# Editing a minibinder against a NUDIX hydrolase

The target was a NUDIX hydrolase from Hyphomicrobiales.

Target sequence: MAGRGDSDSAESQMPAADVIPAVSVALLRGGHVLLVRRGREPSRGLYAFPGGRIEPGETVEEAARRELHEETGLAASDLAVLRNLAIDSRRDGRMVRYRLTVLSGRWLAGEAIAADDAEAVGWFRFDELADLPITPSTLEIARELLGEVPARDATAS

Starting minibinder: MKKKEYRINFGGGSSVSFKARNSDELVERATEEISLRLGVKSREELREFIRKLVSKAPSDEGYETFFALAVSYARELKRREEEEEQ

Modelled complex:
């Protein structure tokens, strides 16, 4: 009787899948956020913040600056961790989990240029996001950064 | 053939950049990006307009001006679409 009671519990707690540390940058300029249309998985064909895998030996900030420059040609100031996310994706028929650190930053220099990996790069206002093929997490964060959320600090002064 | 970088300005600091290798690809990429940004459903009509612009102004010096015309036309298409929906 009691010897069979825990046979189903193995399905509820699988060993940790491969976890890929990744970074992205929500870069802001004058009421706009920078988005790239991805040319590679995960999320190929969708707009997202520029970003990619953290390479061995890189800090989060180093990876963020490298990926931003490689994909867009841009530089940022005031990089800071904004959000940590888990992104599950399928790759080569396997589930892969990305541990994504999203940094916020301000545009410092450069003109956006679509790199070979990005199909497009652009500056988007809040009201331009509604019909984009865009990842859900990017949309949520972009709306928070650009959106109609009151400028509470402005009223406090 | 080497890809060239193109930028479309939508006003107010809004823009998109992309690459294209030739005029056919330029027409397709510009149509796609303008349609996505402005929510235009009449993509074939927009594509034909852009194709005509590209055929008349093949110089890279003219592309910024023709993109502005394409954006203006796309906004008009969007207005027509909204009026037809009542």

All structures and binding effects here are computed estimates, which experiments would still have to confirm.

## The second strand and nearby positions

The first variant, S14E, made predicted binding far weaker. Binder Ser14, on the second strand, had hydrogen-bonded to target His32 and Glu128, whereas the variant could not be placed reliably. A longer, negative side chain probably crowded this spot and repelled Glu128. The starting sequence remained the working design.

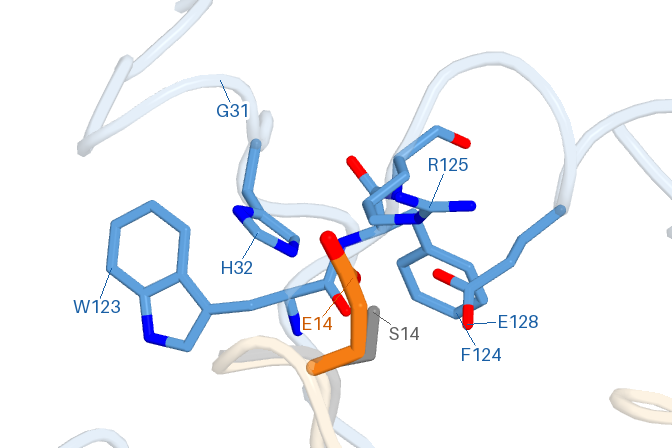
S14E laid onto the earlier pose near target His32 and Glu128, with the old side chain gray, the new one orange and target residues blue. These views use one predicted model apiece and draw its polar contacts as dashes; the discussion ignores those that don't recur across predictions.

With K19R, predicted affinity was higher. Binder Lys19, further along the strand, had hydrogen-bonded to the backbone of target Ala114. Arginine kept that bond, rested against Ala114 and also reached the backbone of target Ala118, suggesting that its broader set of hydrogen-bond donors suited this loop. K19R entered the working design.

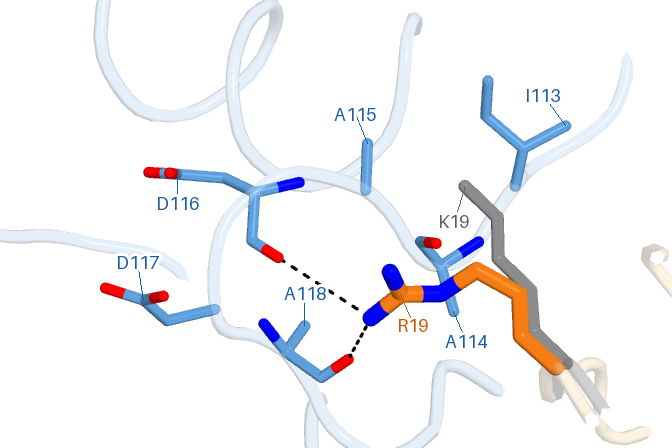
K19R beside target Ala114 and Ala118.

V16K/G39H was expected to hurt greatly and was dropped. Binder Val16 had lain against target Gly122, while Gly39, in a binder loop, had grazed target Asp131. The variant had no dependable binding geometry. Burying a charge at position 16 was a plausible cause, but so was replacing the flexible glycine.

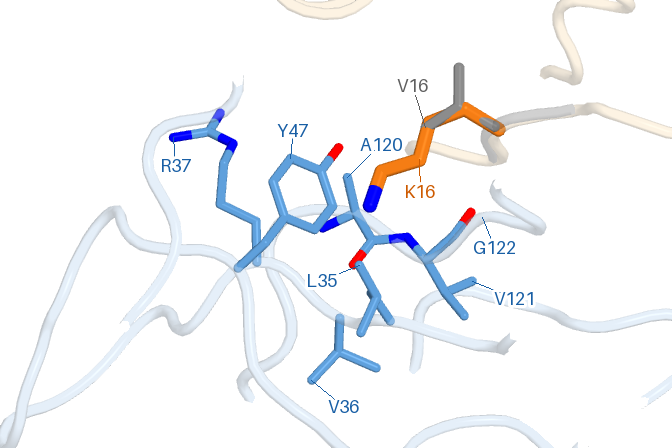
V16K superimposed on the earlier pose, near target Tyr47 and Gly122.

## The first helix and the adjoining strands

E5K/R37F left predicted binding about the same and was not kept. On the binder's first strand, Lys5 still touched target Ile113 but lost the backbone hydrogen bond to Ala114. On its first helix, Phe37 stayed against target Phe124 and Glu128 without arginine's salt bridge to Glu128 or bond to the Trp123 backbone. Nonpolar contact may have compensated, as binder Val16 also shifted onto Phe124.

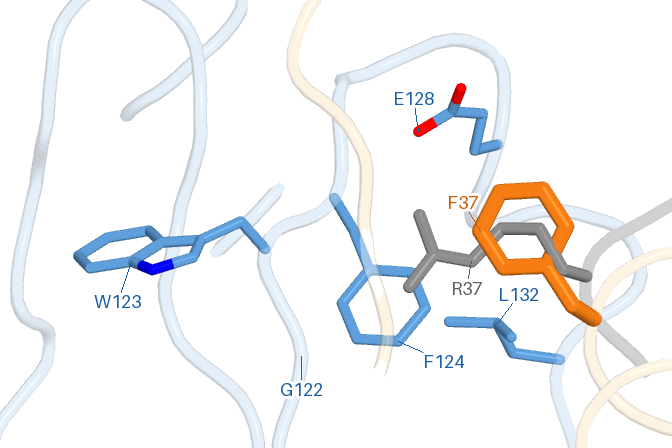
R37F beside target Phe124 and Glu128.

Predicted affinity was essentially unchanged by R29N, so the arginine stayed. Binder Arg29 had formed a salt bridge and backbone hydrogen bond with target Glu119, but also sat near the positive target Arg37. Asparagine made no lasting contact, so the lost attraction and relieved repulsion may have cancelled.

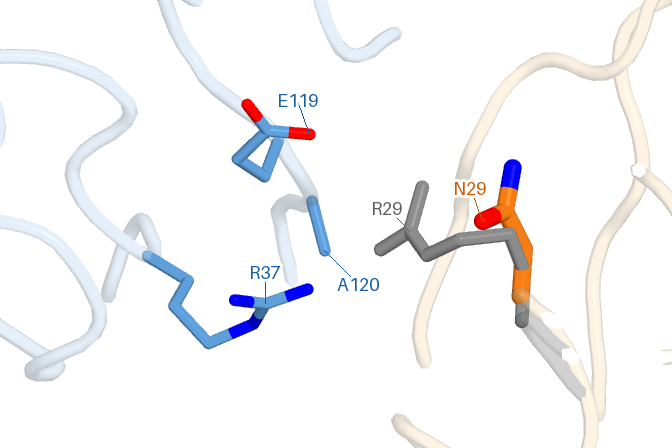
R29N near target Arg37 and Glu119.

L36I was expected neither to help nor to hurt, and was set aside. Binder Leu36 had leaned on target Arg37 and Pro133, and isoleucine retained only Pro133. A similarly sized aliphatic side chain appeared sufficient here.

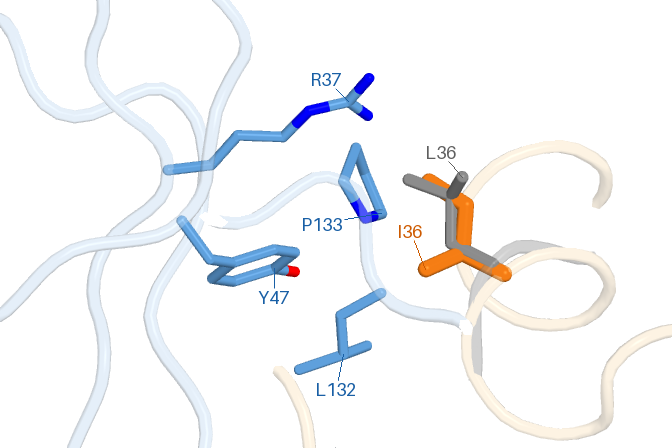
L36I with target Arg37 and Pro133.

For G11Y/F18L, predicted binding was much weaker, and neither edit was retained. Binder Tyr11 preserved the backbone hydrogen bond to target Arg125. Binder Phe18 had rested on target Ala120, whereas leucine only skimmed Glu119 and Ala120, and binder Glu5 and Ser17 lost hydrogen bonds to the target backbone. Either removing the ring or replacing the glycine could have unsettled the strands.

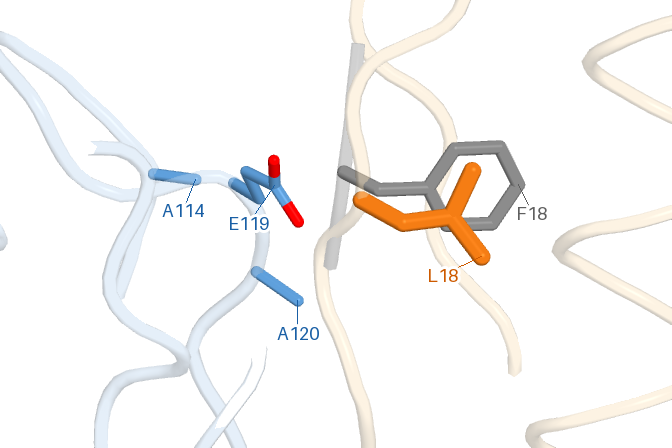
F18L near target Glu119 and Ala120.

E5R/R37K lowered predicted affinity and was discarded. Binder Lys37 reproduced arginine's contacts with target Trp123, Phe124 and Glu128, while binder Arg5 lost contact with target Ile113. Further away, binder Gly11 and Ser14 lost hydrogen bonds to target Arg125, and Ser14 to His32. These losses may have mattered, but could not be assigned to either edit.

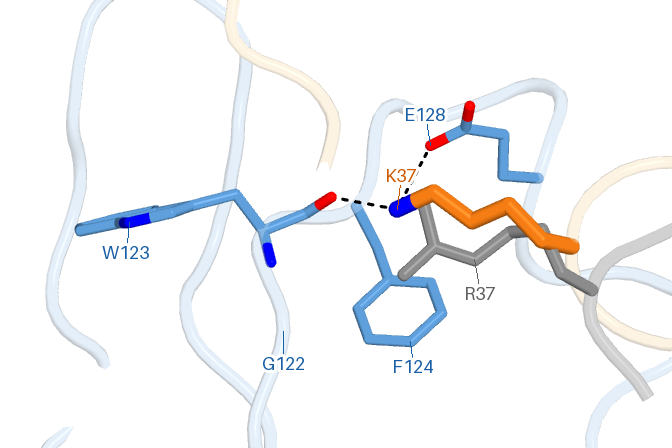
R37K with target Trp123, Phe124 and Glu128.

R37V/R79A gave about the same predicted binding, leaving the working design unchanged. Binder Val37 touched target Phe124 but gave up arginine's polar bonds, and binder Val16 moved from target Gly122 to Phe124. Position 79, on the binder's third helix, had no persistent contact before or after. The salt bridge from position 37 again looked dispensable.

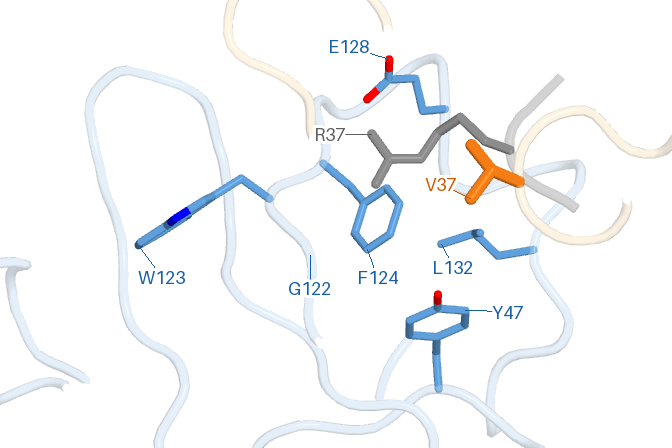
R37V near target Phe124, Glu128 and Leu132.

E33L was expected to hurt, and glutamate was retained. Binder Glu33, on the first helix, had formed a salt bridge with target Arg37 and a hydrogen bond with Tyr47. Leucine preserved only the contact with target Ala120, and binder Glu5 and Arg29 also lost hydrogen bonds. This single edit suggested that the site needed the carboxylate's polar chemistry as well as its bulk.

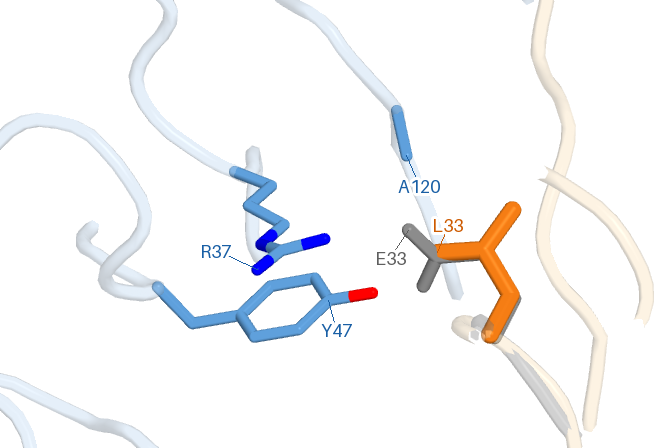
E33L facing target Arg37, Tyr47 and Ala120.

Predicted affinity was lower with V16S/S17N, which was not adopted. Binder Asn17 maintained serine's bonds to the backbones of target Ala112 and Val121. Binder Ser16, however, only brushed target Val121, Gly122 and Phe124. Losing valine's nonpolar bulk offered a likely explanation, although the edits were not separated.

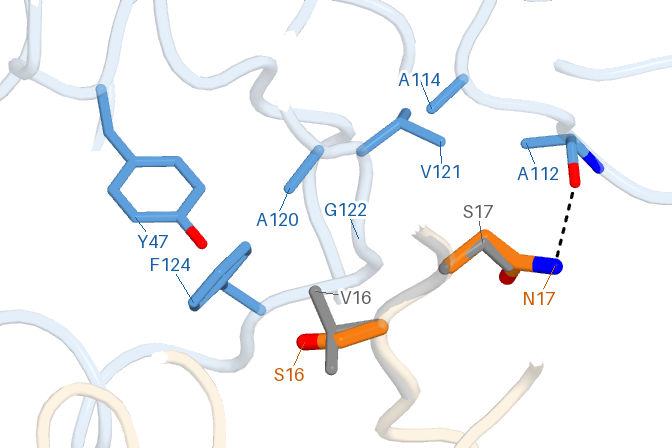
V16S/S17N alongside target Ala112, Val121 and Gly122.

E33K/L36Y made predicted binding far weaker and was rejected. No reliable arrangement of the complex emerged. Lysine put a positive charge where binder Glu33 had paired with target Arg37, and tyrosine added bulk where binder Leu36 had met target Arg37 and Pro133. Repulsion, crowding or both could have been responsible.

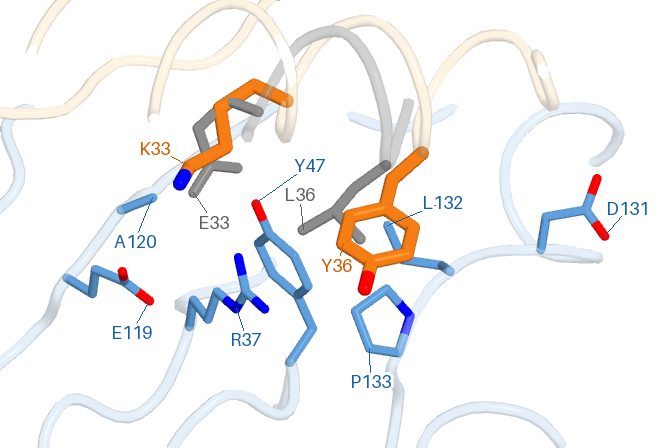
E33K/L36Y near target Arg37, Tyr47 and Pro133.

E5N/R37V was expected to help, and both edits joined K19R in the working design. Binder Asn5 stayed against target Ile113 without the bond to Ala114. Binder Val37 traded arginine's polar bonds for nonpolar contact with target Phe124 and Leu132, and binder Val16 shifted onto Phe124. This hydrophobic cluster may have contributed, but R37V had been neutral alongside R79A, so valine alone could not be credited.

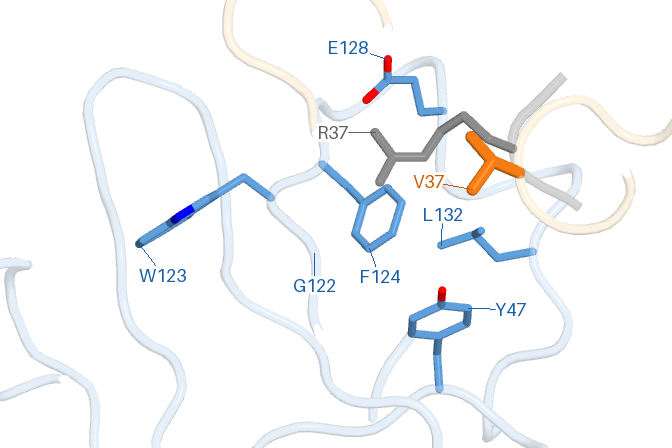
R37V beside target Phe124 and Leu132.

## The paired strand and flanking loops

With S17W/E33Y, predicted affinity was far lower than for the new working design, and the pair was dropped. Binder Trp17 kept the backbone pairing with target Val121 and touched Ile113 and Ala114, but lost the bond to Ala112. Binder Tyr33 lay against target Arg37 and Ala120 without the salt bridge or the bond to Tyr47. Added aromatic contact apparently could not replace the polar interactions.

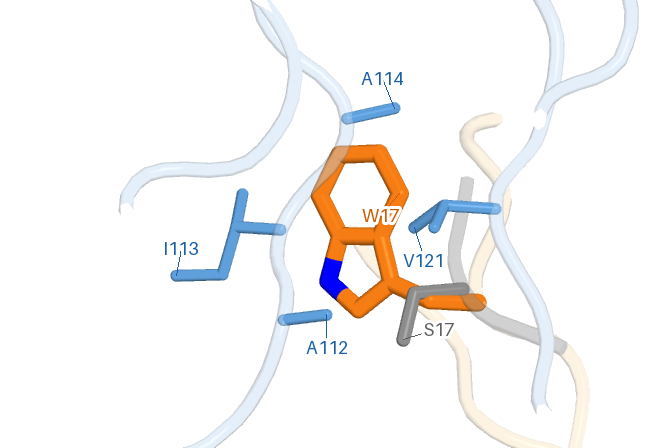
S17W among target Ala112, Ile113, Ala114 and Val121.

L36Y/G39L was expected to hurt substantially and went no further. Binder Tyr36 retained target Pro133 but lost Arg37, binder Leu39 met target Asp131, and binder Val37 came away from target Phe124. Extra bulk around the end of the helix may have displaced it. Every variant carrying Tyr36 or replacing Gly39 had fared poorly, though neither change was tested alone.

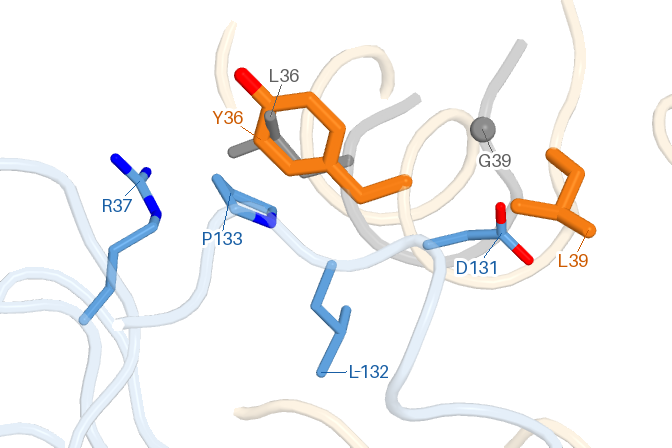
L36Y/G39L near target Arg37, Asp131 and Pro133.

S17A had no appreciable effect on predicted binding, so serine stayed. Binder Ala17 lost the hydrogen bond to target Ala112 but kept its backbone pairing with Val121, while binder Arg19 settled against target Ala114. The serine hydroxyl therefore seemed nonessential.

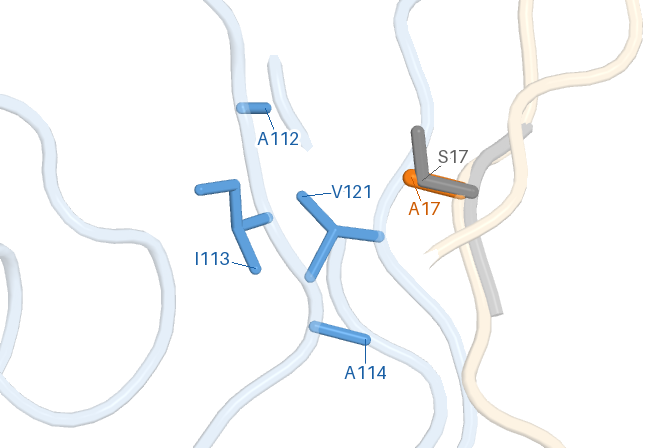
S17A beside target Ala112 and Val121.

Predicted affinity also held level with S17A/A57V, which was not carried forward. Binder Ala17 again paired with target Val121, and the binder's loop position 57 made no stable contact as either residue. Binder Asn5 and Arg7 gained hydrogen bonds to the backbones of target Ala114 and Ala112, respectively, without evident benefit.

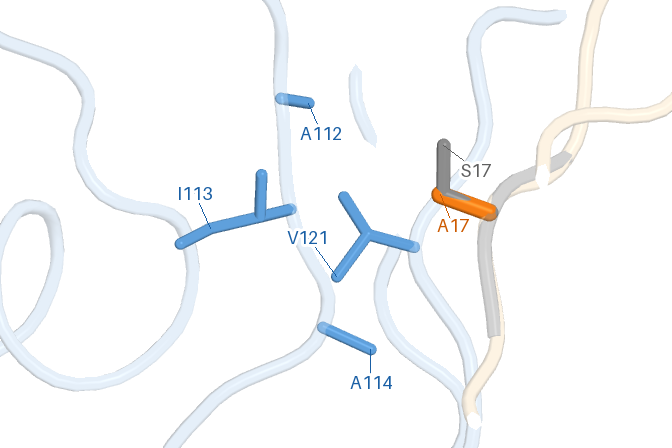
S17A, from S17A/A57V, with target Ala112, Ala114 and Val121.

G11A/S14N gave much weaker predicted binding and was discarded. Binder Ala11 lost the backbone bond to target Arg125, which binder Gly12 took over. Binder Asn14 still bonded to target Glu128 but no longer to His32, and binder Gly13 lost its bond to target Arg29. The turn probably depended on glycine's flexibility, serine's compact hydroxyl, or both.

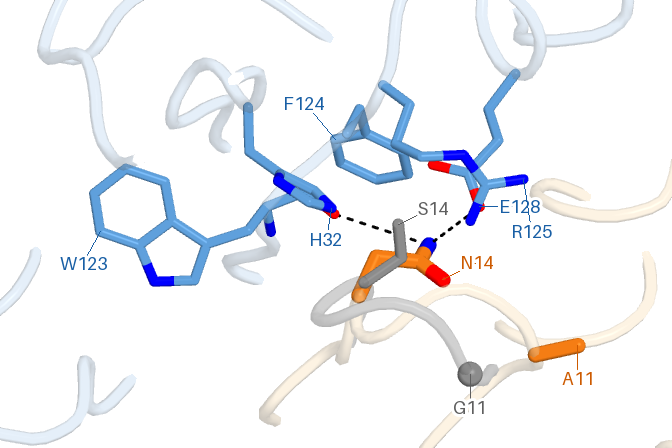
G11A/S14N near target His32, Arg125 and Glu128.

## The whole interface

The best design overall carried E5N/K19R/R37V. Its predicted binding was far stronger than that of the starting sequence, and its interface was modelled with confidence.

Final minibinder: MKKKNYRINFGGGSSVSFRARNSDELVERATEEISLVLGVKSREELREFIRKLVSKAPSDEGYETFFALAVSYARELKRREEEEEQ

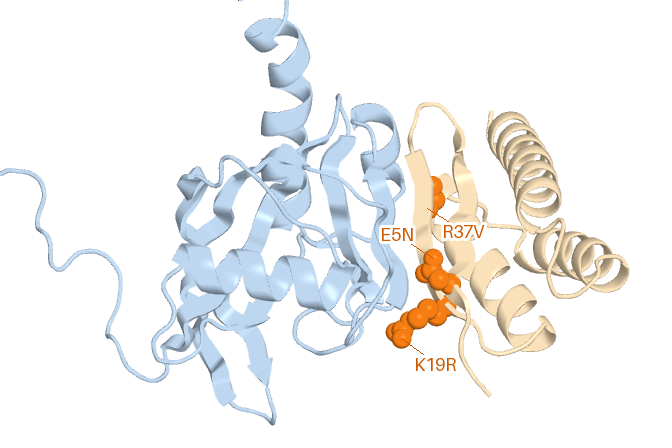
The final complex, with the target pale blue, the binder pale orange and the side chains changed by E5N/K19R/R37V as orange spheres.

The predictions favored a binder strand paired through the backbones of Ser15 and Ser17 with target Trp123 and Val121. Along that strand, they favored a small hydrogen-bonding serine at position 14 for target His32 and Glu128, and arginine at 19 for the target backbone around Ala114. Alanine served as well as serine at 17. Keeping the binder's nonpolar Val16 and Phe18, and its flexible Gly11 and Gly39, looked prudent, though that evidence came from combined edits.

On the binder's first helix, the predictions favored glutamate at 33 for target Arg37 and Tyr47, and leucine or isoleucine at 36 for target Pro133. Valine at 37, against target Phe124 and Leu132, did best together with asparagine at binder position 5, while binder Arg29 was replaceable. The clearest changes to avoid were glutamate at 14 and loss of the carboxylate at 33. Paired edits also argued against a polar or charged residue at 16 and added bulk at 36 or 39.